The target was a DUF429 domain-containing protein from Hyphomicrobiales, possibly a single domain of it, and the binder was a 126-residue nanobody.

Target sequence: MIFLGFDPGGAKGFGCCALGPSSISVTTKSSVAEALQWAITQSGDEPPFAAGIDTLLHWSDGPSGWRHADNFLKIAYPDAISSVMSPNSLFGAMAVGGVGLAIRLRRRWPDIVLTETHPKVLFHALRGARYTKTDIPLAFEWFMTRTKLSACEIRNEHELDALISAWAAREGILNNWRDLCEPSSPDMIFPAGPVCYFWPEVREEPGDPNE

Starting nanobody: QVQLVESGGGLVQPGGSLRLSCAASGSSSKVLLRGWYRQAPGKQRELVAHIDPYGSTYYADSVKGRFTISRDNAKNTVYLQMNSLKPEDTAVYYCNEIYYASSGGFPGYRYLGRSWGQGTQVTVSS

In silico complex, binder last:
């Protein structure tokens, strides 16, 4: 099975990852169309099972504009709260690009499972600290050791974010992670149709507000 | 909702074999993945094997070459053939299914669902 990961962006900031059973491929692209074509090439004849996408794939039309998932992450990880952005503060090109990718992935592969991801907050949940641009080589080494993934190379932060997003999609399926989009509510808006937000049960800190 | 029923567990000596079965019943929109998990006392539940609708399989490293997952679509049943059993394989084995459910309030949308069996005990002991 193949698991995809994406960090949507423009101008050579579009991170892409394909997690295979025994190999990992990463690249940086400049558009949704290039990222999709690359993912088609990596997948061959077998459709990818799931994709993790590092952007807002659902919105809230409630009074605050904050999503249930955003509030969960802010409460669970107060030291990472500056990384949890509201839908109203997201850069428009990244939001449109990510939703556009989700739509195209579902058109190409109708049964693909889609999950929103947050690589930086997820990495913080696993390590106890986030990563920055100056920390990328050490963060990558730590992540590969922690996850025991097949060897690969990354060249930038976007490729690391895409790798973590692909890993989150795989683990969310195989290790039955919770879904931060549950329970559903009437104010949830899914522009590309319903998606998941896979999140692990972290046992080192007693901070899980549910269960 | 999909209902899953496991059978074929039991007590076996080291080096022995067992075959687990998982029959699925009830309504579902589309099956995406079927598999086996296990949980030993005091440990977290772990993936053992899975099979997709295209026949693609996956095995945990601890069971590769000893366990084989297969399916019978006519009986809506998944099997786990367990050979060369070790004491470390002692656990409760759970059948799992991942599927798309029909949209309830949003025509044209599907929601991801998961179902678990009640579990079957496998004990490998001298």
């Amino acid at each position: 099975m193949i698991f995809l990961g994406f960090d949507p962006g423009g101008a050579k900031g579009f991170g892409c990852c394909a997690l295979g059973p025994s190999s990992i491929s990463v690249t940086t692209k400049s558009s949704v169309a290039e990222a999709l074509q690359w993912a088609i090439t990596q997948s061959g004849d077998e459709p990818p099972f799931a994709a993790g996408i590092d952007t807002l794939l659902h919105w809230s039309d409630g009074p605050s504009g904050w999503r249930h998932a955003d509030n969960f992450l802010k409460i669970a990880y107060p030291d990472a709260i500056s990384s949890v952005m509201s839908p109203n503060s997201l850069f428009g090109a990244m939001a449109v690009g990510g939703v556009g990718l989700a739509i195209r992935l579902r058109r190409r592969w109708p049964d693909i499972v889609l999950t929103e991801t947050h690589p930086k907050v997820l990495f913080h949940a696993l390590r106890g600290a986030r990563y920055t641009k100056t920390d990328i080589p050490l963060a990558f080494e730590w992540f590969m050791t922690r996850t025991k993934l097949s060897a690969c190379e990354i060249r930038n932060e976007h490729e690391l974010d895409a790798l973590i997003s692909a890993w989150a999609a795989r683990e969310g399926i195989l290790n039955n992670w919770r879904d931060l989009c549950e329970p559903s509510s009437p104010d949830m808006i899914f522009p590309a149709g319903p998606v998941c937000y896979f999140w692990p049960e972290v046992r080192e800190e007693p901070g899980d507000p549910n269960e | 909702q999909v209902q899953l029923v496991e059978s074929g567990g039991g007590l076996v000596q080291p080096g022995g074999s067992l075959r687990l079965s998982c029959a699925a019943s009830g309504s579902s929109s589309k099956v995406l993945l079927r598999g086996w998990y296990r949980q030993a006392p005091g440990k977290q539940r772990e993936l053992v094997a899975h099979i997709d609708p295209y026949g693609s399989t996956y095995y945990a490293d601890s069971v590769k070459g000893r366990f084989t997952i297969s399916r019978d679509n006519a009986k809506n049943t998944v099997y786990l053939q367990m050979n060369s059993l070790k004491p470390e394989d002692t656990a409760v084995y759970y059948c799992n299914e991942i599927y798309y459910a029909s949209s309830g309030g949003f025509p044209g949308y599907r929601y991801l669902g998961r179902s678990w069996g009640q579990g079957t005990q496998v004990t490998v002991s001298s």

The site consisted mostly of target loops, including M1, E46 to F49, P110 to I112, N176 and G193 to F198, along with strand residue V113 and the helical stretch G172 to L174. It mixed nonpolar patches with the acidic side chains of E46 and D111. Residues are numbered sequentially along each chain, not by an antibody scheme.

All structures and binding changes described here were computed rather than observed in experiments. Each mutant was built from, and compared with, the baseline: the leading design at that point, initially the starting nanobody.

The first mutant, K30G/S56R, gave a large predicted loss in binding. In CDR1, K30 had formed a salt bridge with target D111, which glycine could not maintain. In CDR2, R56 turned the serine's hydrogen bond to target E46 into a salt bridge, and binder D52 no longer lay near that acid. These seemingly favorable changes may have been outweighed by leaving D111 with one less positive partner.

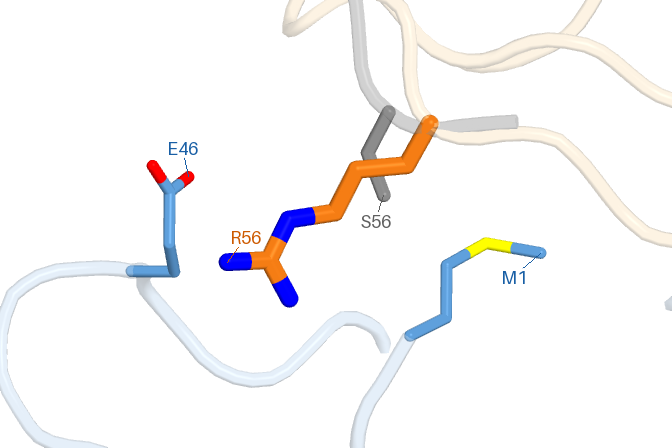
S56R beside target M1 and E46, with the old side chain in gray, the new one in orange and target residues in blue. In every panel, a dashed line is a polar contact in that particular model; a bond that most other predictions lack is treated as absent in the text.

K30Y/L32F also produced a large predicted loss. Binder K30 had paired with target D111, and L32 had rested against target F49. Two aromatic rings removed a charge and added bulk to CDR1, but the mutant could not be placed reliably on the target, so crowding was only a possible explanation.

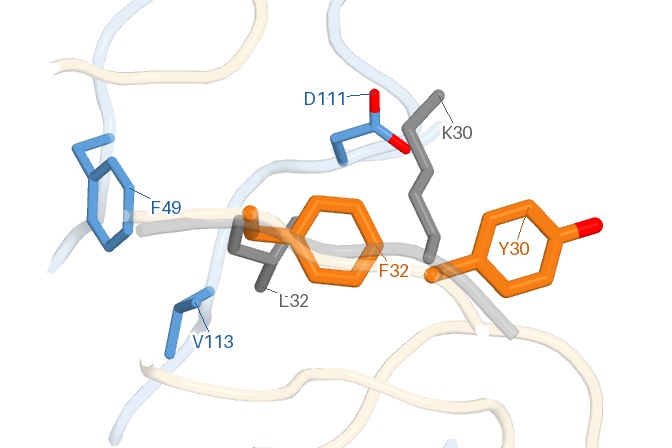
L32F and K30Y with target F49, D111 and V113.

For L32V/H50Y, the predicted loss was again large. Valine shortened the side chain facing target F49, while tyrosine enlarged the CDR2 residue touching target M1. Either could have disturbed the fit, and no dependable binding geometry emerged to distinguish them.

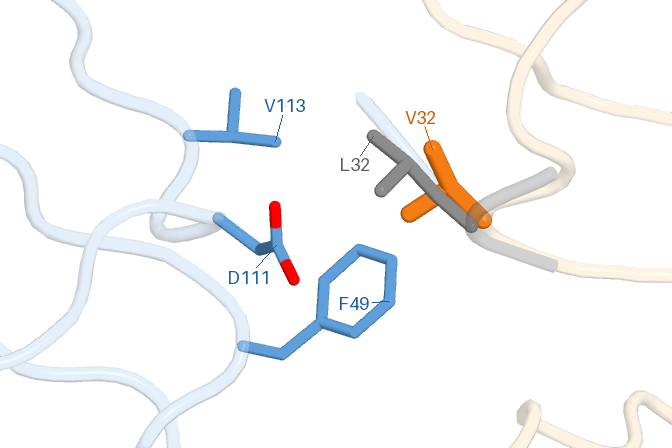
L32V with target F49, D111 and V113.

L32M/Y100A led to a large predicted loss. M32 still met target F49 and also reached D111. In CDR3, however, Y100 had lain against target D111 and hydrogen-bonded to the backbone of target D111 and I112, whereas alanine only grazed D111. Binder Y54 and Y109 gained contacts, and Y37 lost its packing against target L174. The missing backbone bonds were a plausible cost, since alanine has neither the reach nor a polar side chain.

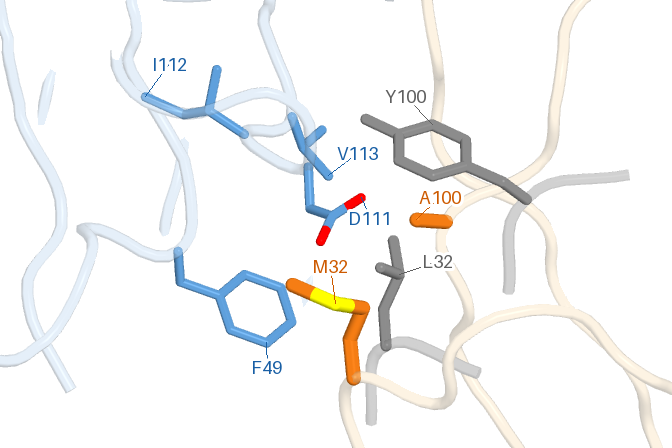
L32M and Y100A with target F49, D111, I112 and V113.

A large predicted loss followed Y54G/L112I. Glycine removed the CDR2 ring that had covered target P47. Binder L112 had nestled among target V113, C196 and F198, and isoleucine, which branches closer to the backbone, missed F198 in this mutant. Packing also lapsed between binder K30 and target D111, and between binder Y111 and target P194, suggesting a looser fit overall.

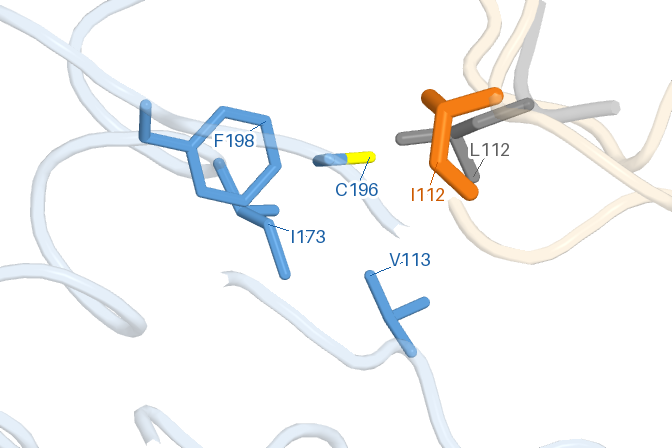
L112I with target V113, I173, C196 and F198.

L32E/Y109K came out as a large predicted loss. It put charges where binder L32 had met target F49 and where binder Y109 had lain over target G193 and P194. Burying a charge without a partner is generally costly, although this complex was too uncertain to show whether that happened.

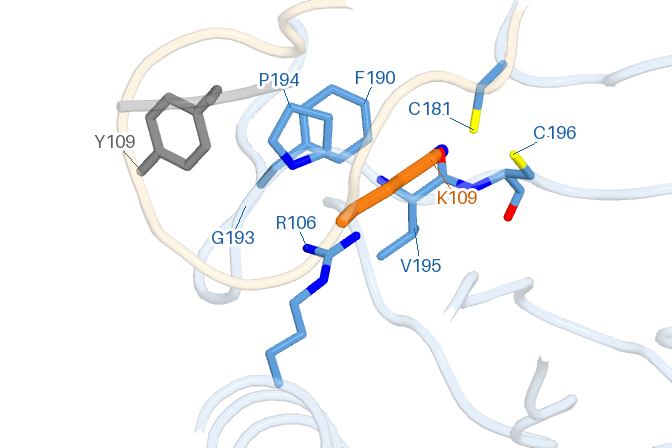
Y109K, overlaid on the baseline pose, with target R106, F190, G193 and P194.

With Y100E/R114H, the model predicted a large loss. E100 gave up the tyrosine's contacts, perhaps repelled by target D111. Binder R114 had hydrogen-bonded to target N176 and the backbone of G172 and I173; the shorter histidine kept only the I173 bond and some contact with N176. The nanobody shifted, gaining contacts with target M1, P21 and D179 but losing others, including the bond from binder R110 to the backbone of target P110.

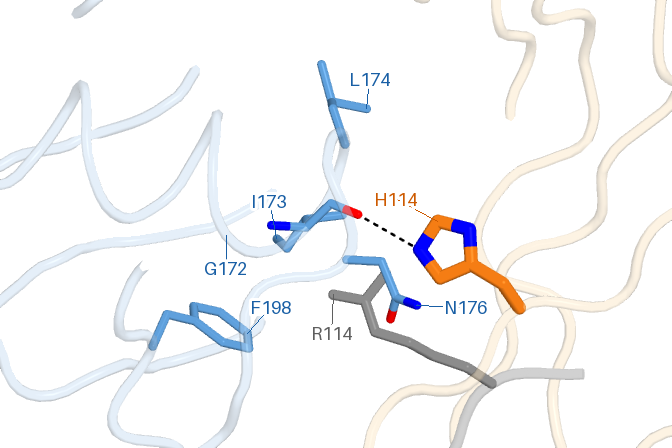
R114H with target G172, I173, L174 and N176.

Y111D/R114G likewise brought a large predicted loss. Binder Y111 had rested on target P194, which aspartate hardly reached. Glycine abolished the arginine's hydrogen bonds around target G172, I173 and N176, and binder R110 again lost its backbone bond. CDR3 thus appeared to lose both nonpolar and polar support.

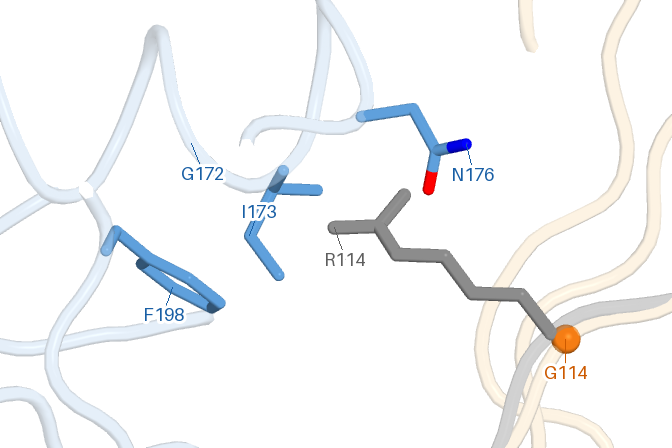
R114G with target G172, I173, N176 and F198.

L32I/Y111L kept both positions hydrophobic and gave a large predicted loss. I32 still touched target F49, but L111 left target P194 for E182, and the bond from binder R110 to target P110 disappeared. A flat ring may suit proline better than a branched chain does, though a cost from L32I could not be excluded.

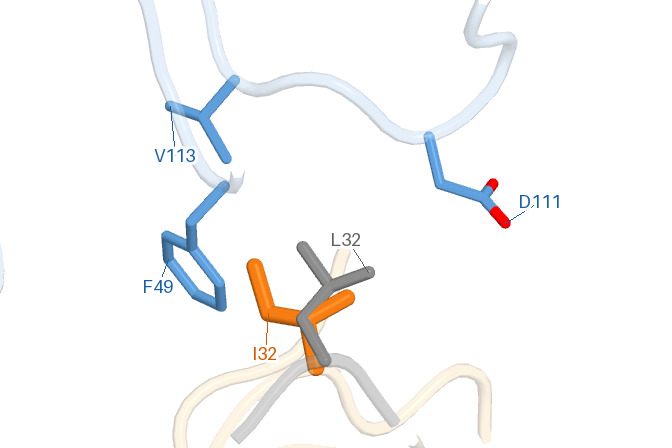
L32I with target F49, D111 and V113.

The result for L33R/Y111E was a large predicted loss. Binder L33 had sat against target M1 and F49, and binder Y111 against target P194. Charged side chains were probably poor matches for these nonpolar surfaces, but the mutant's placement was too doubtful to trace individual contacts.

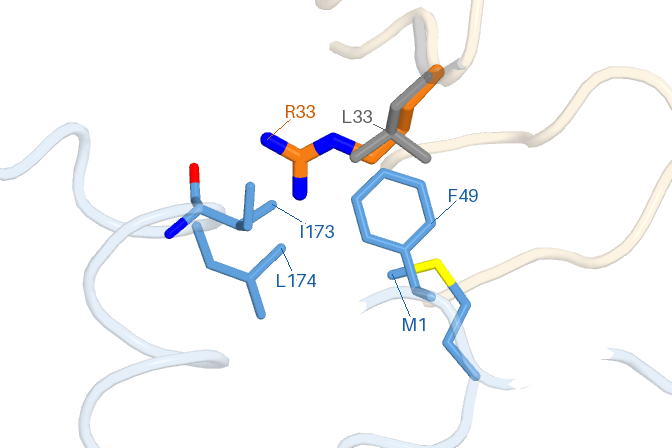
L33R, overlaid on the baseline pose, with target M1, F49, I173 and L174.

Replacing both CDR3 arginines in R110S/R114G caused a large predicted loss. Binder R110 had supplied a salt bridge to target D111 and a hydrogen bond to the backbone of target P110, while R114 had held the region around target G172. No trustworthy complex was obtained. Serine and glycine presumably lacked the length and charge to serve either site.

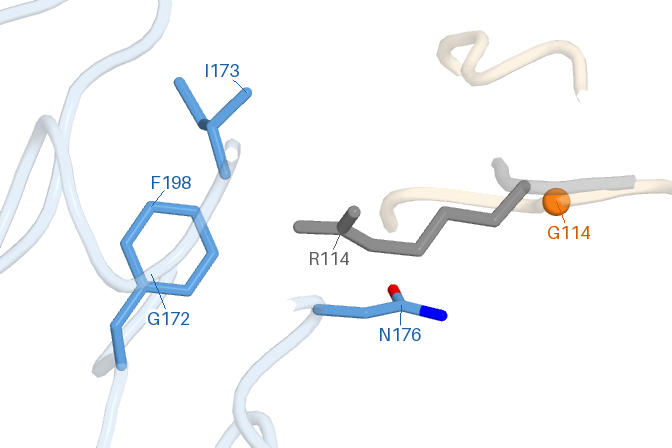
R114G with target G172, I173, N176 and F198.

K30T/P53K gave a predicted gain. T30 only brushed target D111, but in CDR2, where proline had made no lasting contact, K53 now formed a salt bridge to that acid. Binder L32 also reached target D111, and Y54 reached target E46. The positive partner had effectively moved between loops, perhaps to a better angle, something K30G and K30Y had not been paired with. Both substitutions were carried into the new baseline.

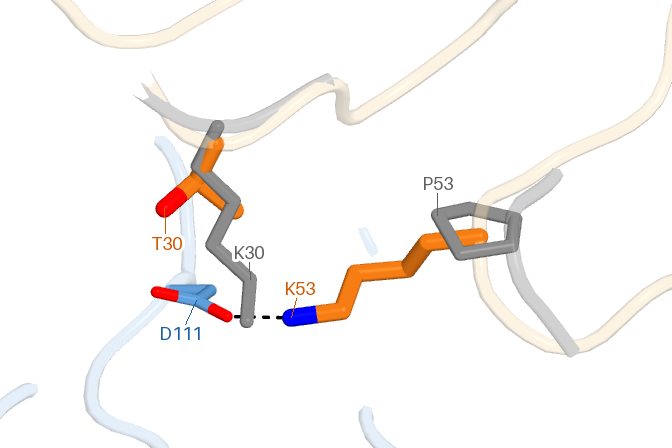
K30T and P53K with target D111.

Added to that baseline, D52N/Y58E yielded a further predicted gain. Binder D52 had placed a negative charge near target E46. Asparagine, similar in size but neutral, hydrogen-bonded to E46 and touched target M1. Where Y58 had made no consistent contact, glutamate bonded to the M1 backbone and lay against target P21. Relief of repulsion and the added contacts could both have helped, and both substitutions joined the baseline.

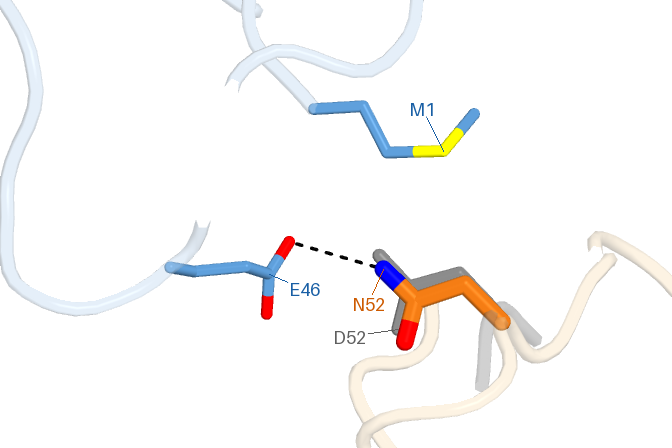
D52N with target M1 and E46.

T30S/L32F resulted in a large predicted loss. Serine gave up threonine's faint contact with target D111, while F32 retained leucine's partners, target F49 and D111. The broader changes were in CDR3: Y100 gained contacts with target V113, but binder Y109, R110 and Y111 lost their respective contacts with target G193, P110 and P194. The larger ring may have displaced that loop indirectly.

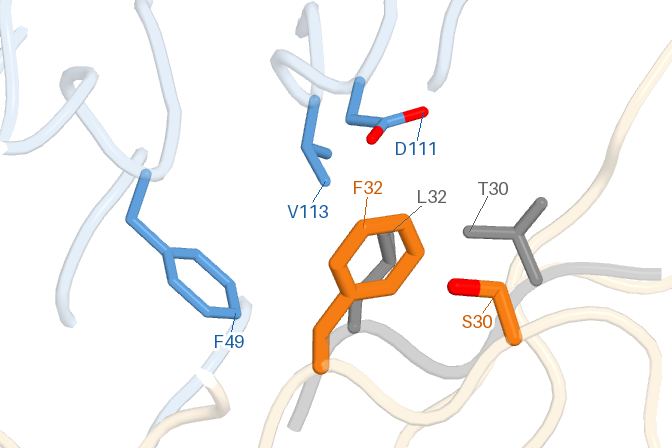
L32F and T30S with target F49, D111 and V113.

N52P/Y100R showed a predicted loss. Proline still touched target M1 but could not donate a hydrogen bond to target E46. Binder Y54 and S56 lost E46 too, and framework L47 left target L174. R100 preserved the backbone bonds to target D111 and I112, but lost the ring's packing and brought a positive charge near target R106. Either the weakened hold on E46 or this repulsion could have been responsible.

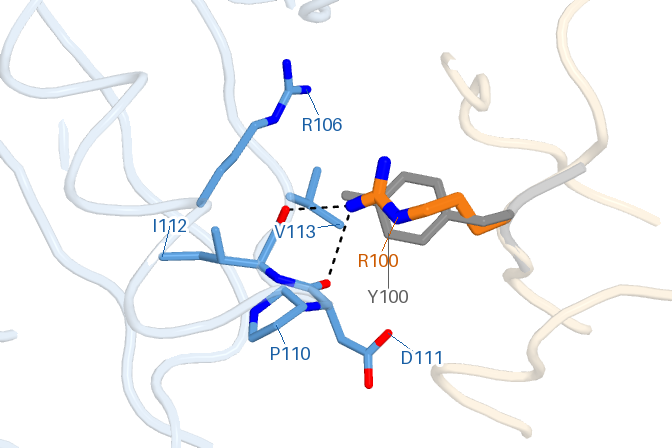
Y100R with target R106, P110, D111 and I112.

Y109F/Y111F left predicted binding essentially unchanged. F109 still covered target G193 and P194, and F111 still met P194. The hydroxyl groups therefore seemed dispensable, and the earlier losses with other residues here were consistent with a need for the rings. The baseline kept its tyrosines.

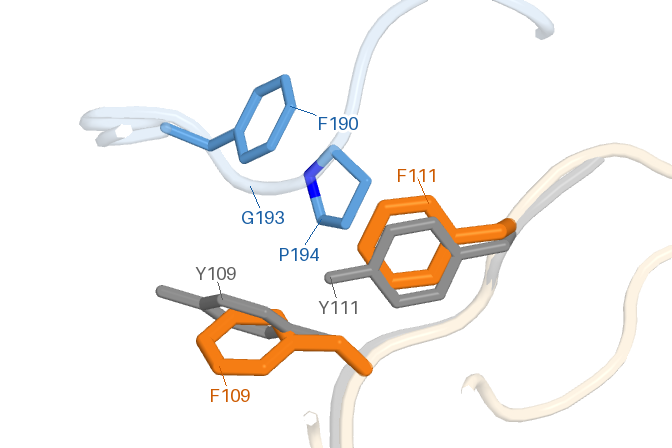
Y109F and Y111F with target F190, G193 and P194.

L33F/R114K was also about neutral in predicted binding. F33 kept target M1 and F49 and extended to I173 and L174, while binder H50 and N52 gained contacts with target L174 and F49, respectively. K114 hydrogen-bonded to target N176 and the backbone of G172 and W177, giving up the I173 bond and the packing against N176. Both substitutions may have been tolerated, or their effects may have canceled. Neither was retained.

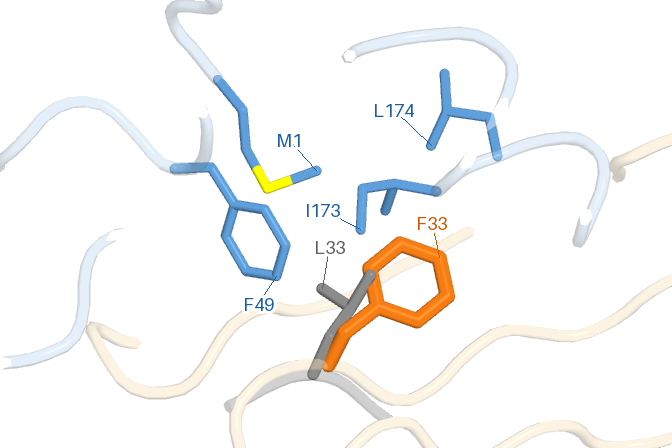
L33F with target M1, F49, I173 and L174.

Y100V/L112I produced a predicted loss. Valine made none of the tyrosine's contacts with target D111 and I112. Binder I112 this time kept all of leucine's partners, target V113, C196 and F198, so isoleucine did not inevitably lose F198. The contacts pointed to position 100 as the likelier cause, although neither substitution was tested alone.

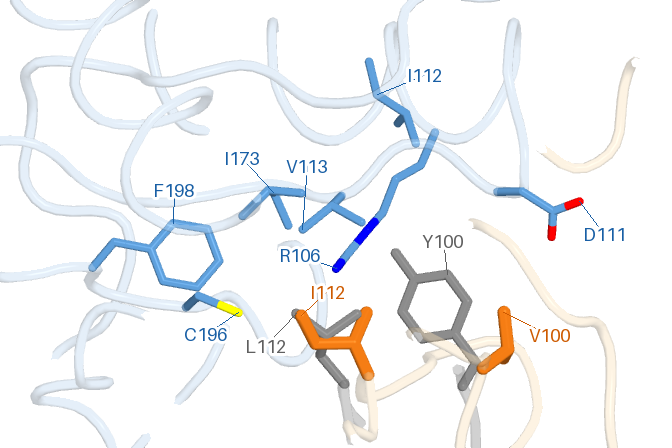
L112I and Y100V with target D111, I112, V113, C196 and F198.

The best design overall carried K30T/D52N/P53K/Y58E. It had a confidently modelled interface and a predicted gain over the starting nanobody.

Final sequence: QVQLVESGGGLVQPGGSLRLSCAASGSSSTVLLRGWYRQAPGKQRELVAHINKYGSTEYADSVKGRFTISRDNAKNTVYLQMNSLKPEDTAVYYCNEIYYASSGGFPGYRYLGRSWGQGTQVTVSS

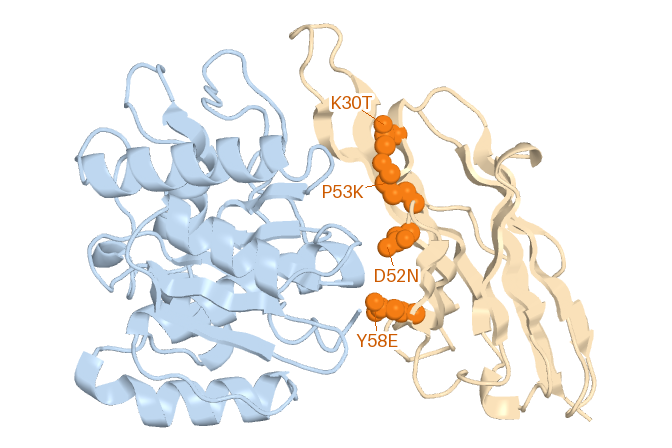
The whole final complex, with the target in pale blue, the binder in pale orange and side chains that differ from the start as orange spheres.

Because substitutions came in pairs, the preferences at individual positions remained inferences. Around the target's acids, the predictions favored positive partners for D111, supplied by binder K53 and R110, and neutral hydrogen-bond donors for E46, supplied by N52 and S56. Binder Y54 covered target E46 and P47, and E58 extended the interface to target M1 and P21.

In CDR3, the predictions favored tyrosine at 100, combining packing with bonds to the target backbone, and aromatic rings at 109 and 111 against target P194. They favored leucine at 112 among target V113, C196 and F198, and a long, positive hydrogen-bond donor at 114 near target G172 and N176. Target F49 and M1 suited nonpolar binder residues: leucine at 32, where every mutant with a replacement gave a predicted loss, and leucine or possibly phenylalanine at 33. Framework Y37, L47 and W116 supported the interface at target L174 and N176.

The changes to avoid, according to these predictions, were charges facing the nonpolar patches, an acid beside target E46 or D111, a positive charge near target R106, and small side chains in place of the rings and long donors that reached the target.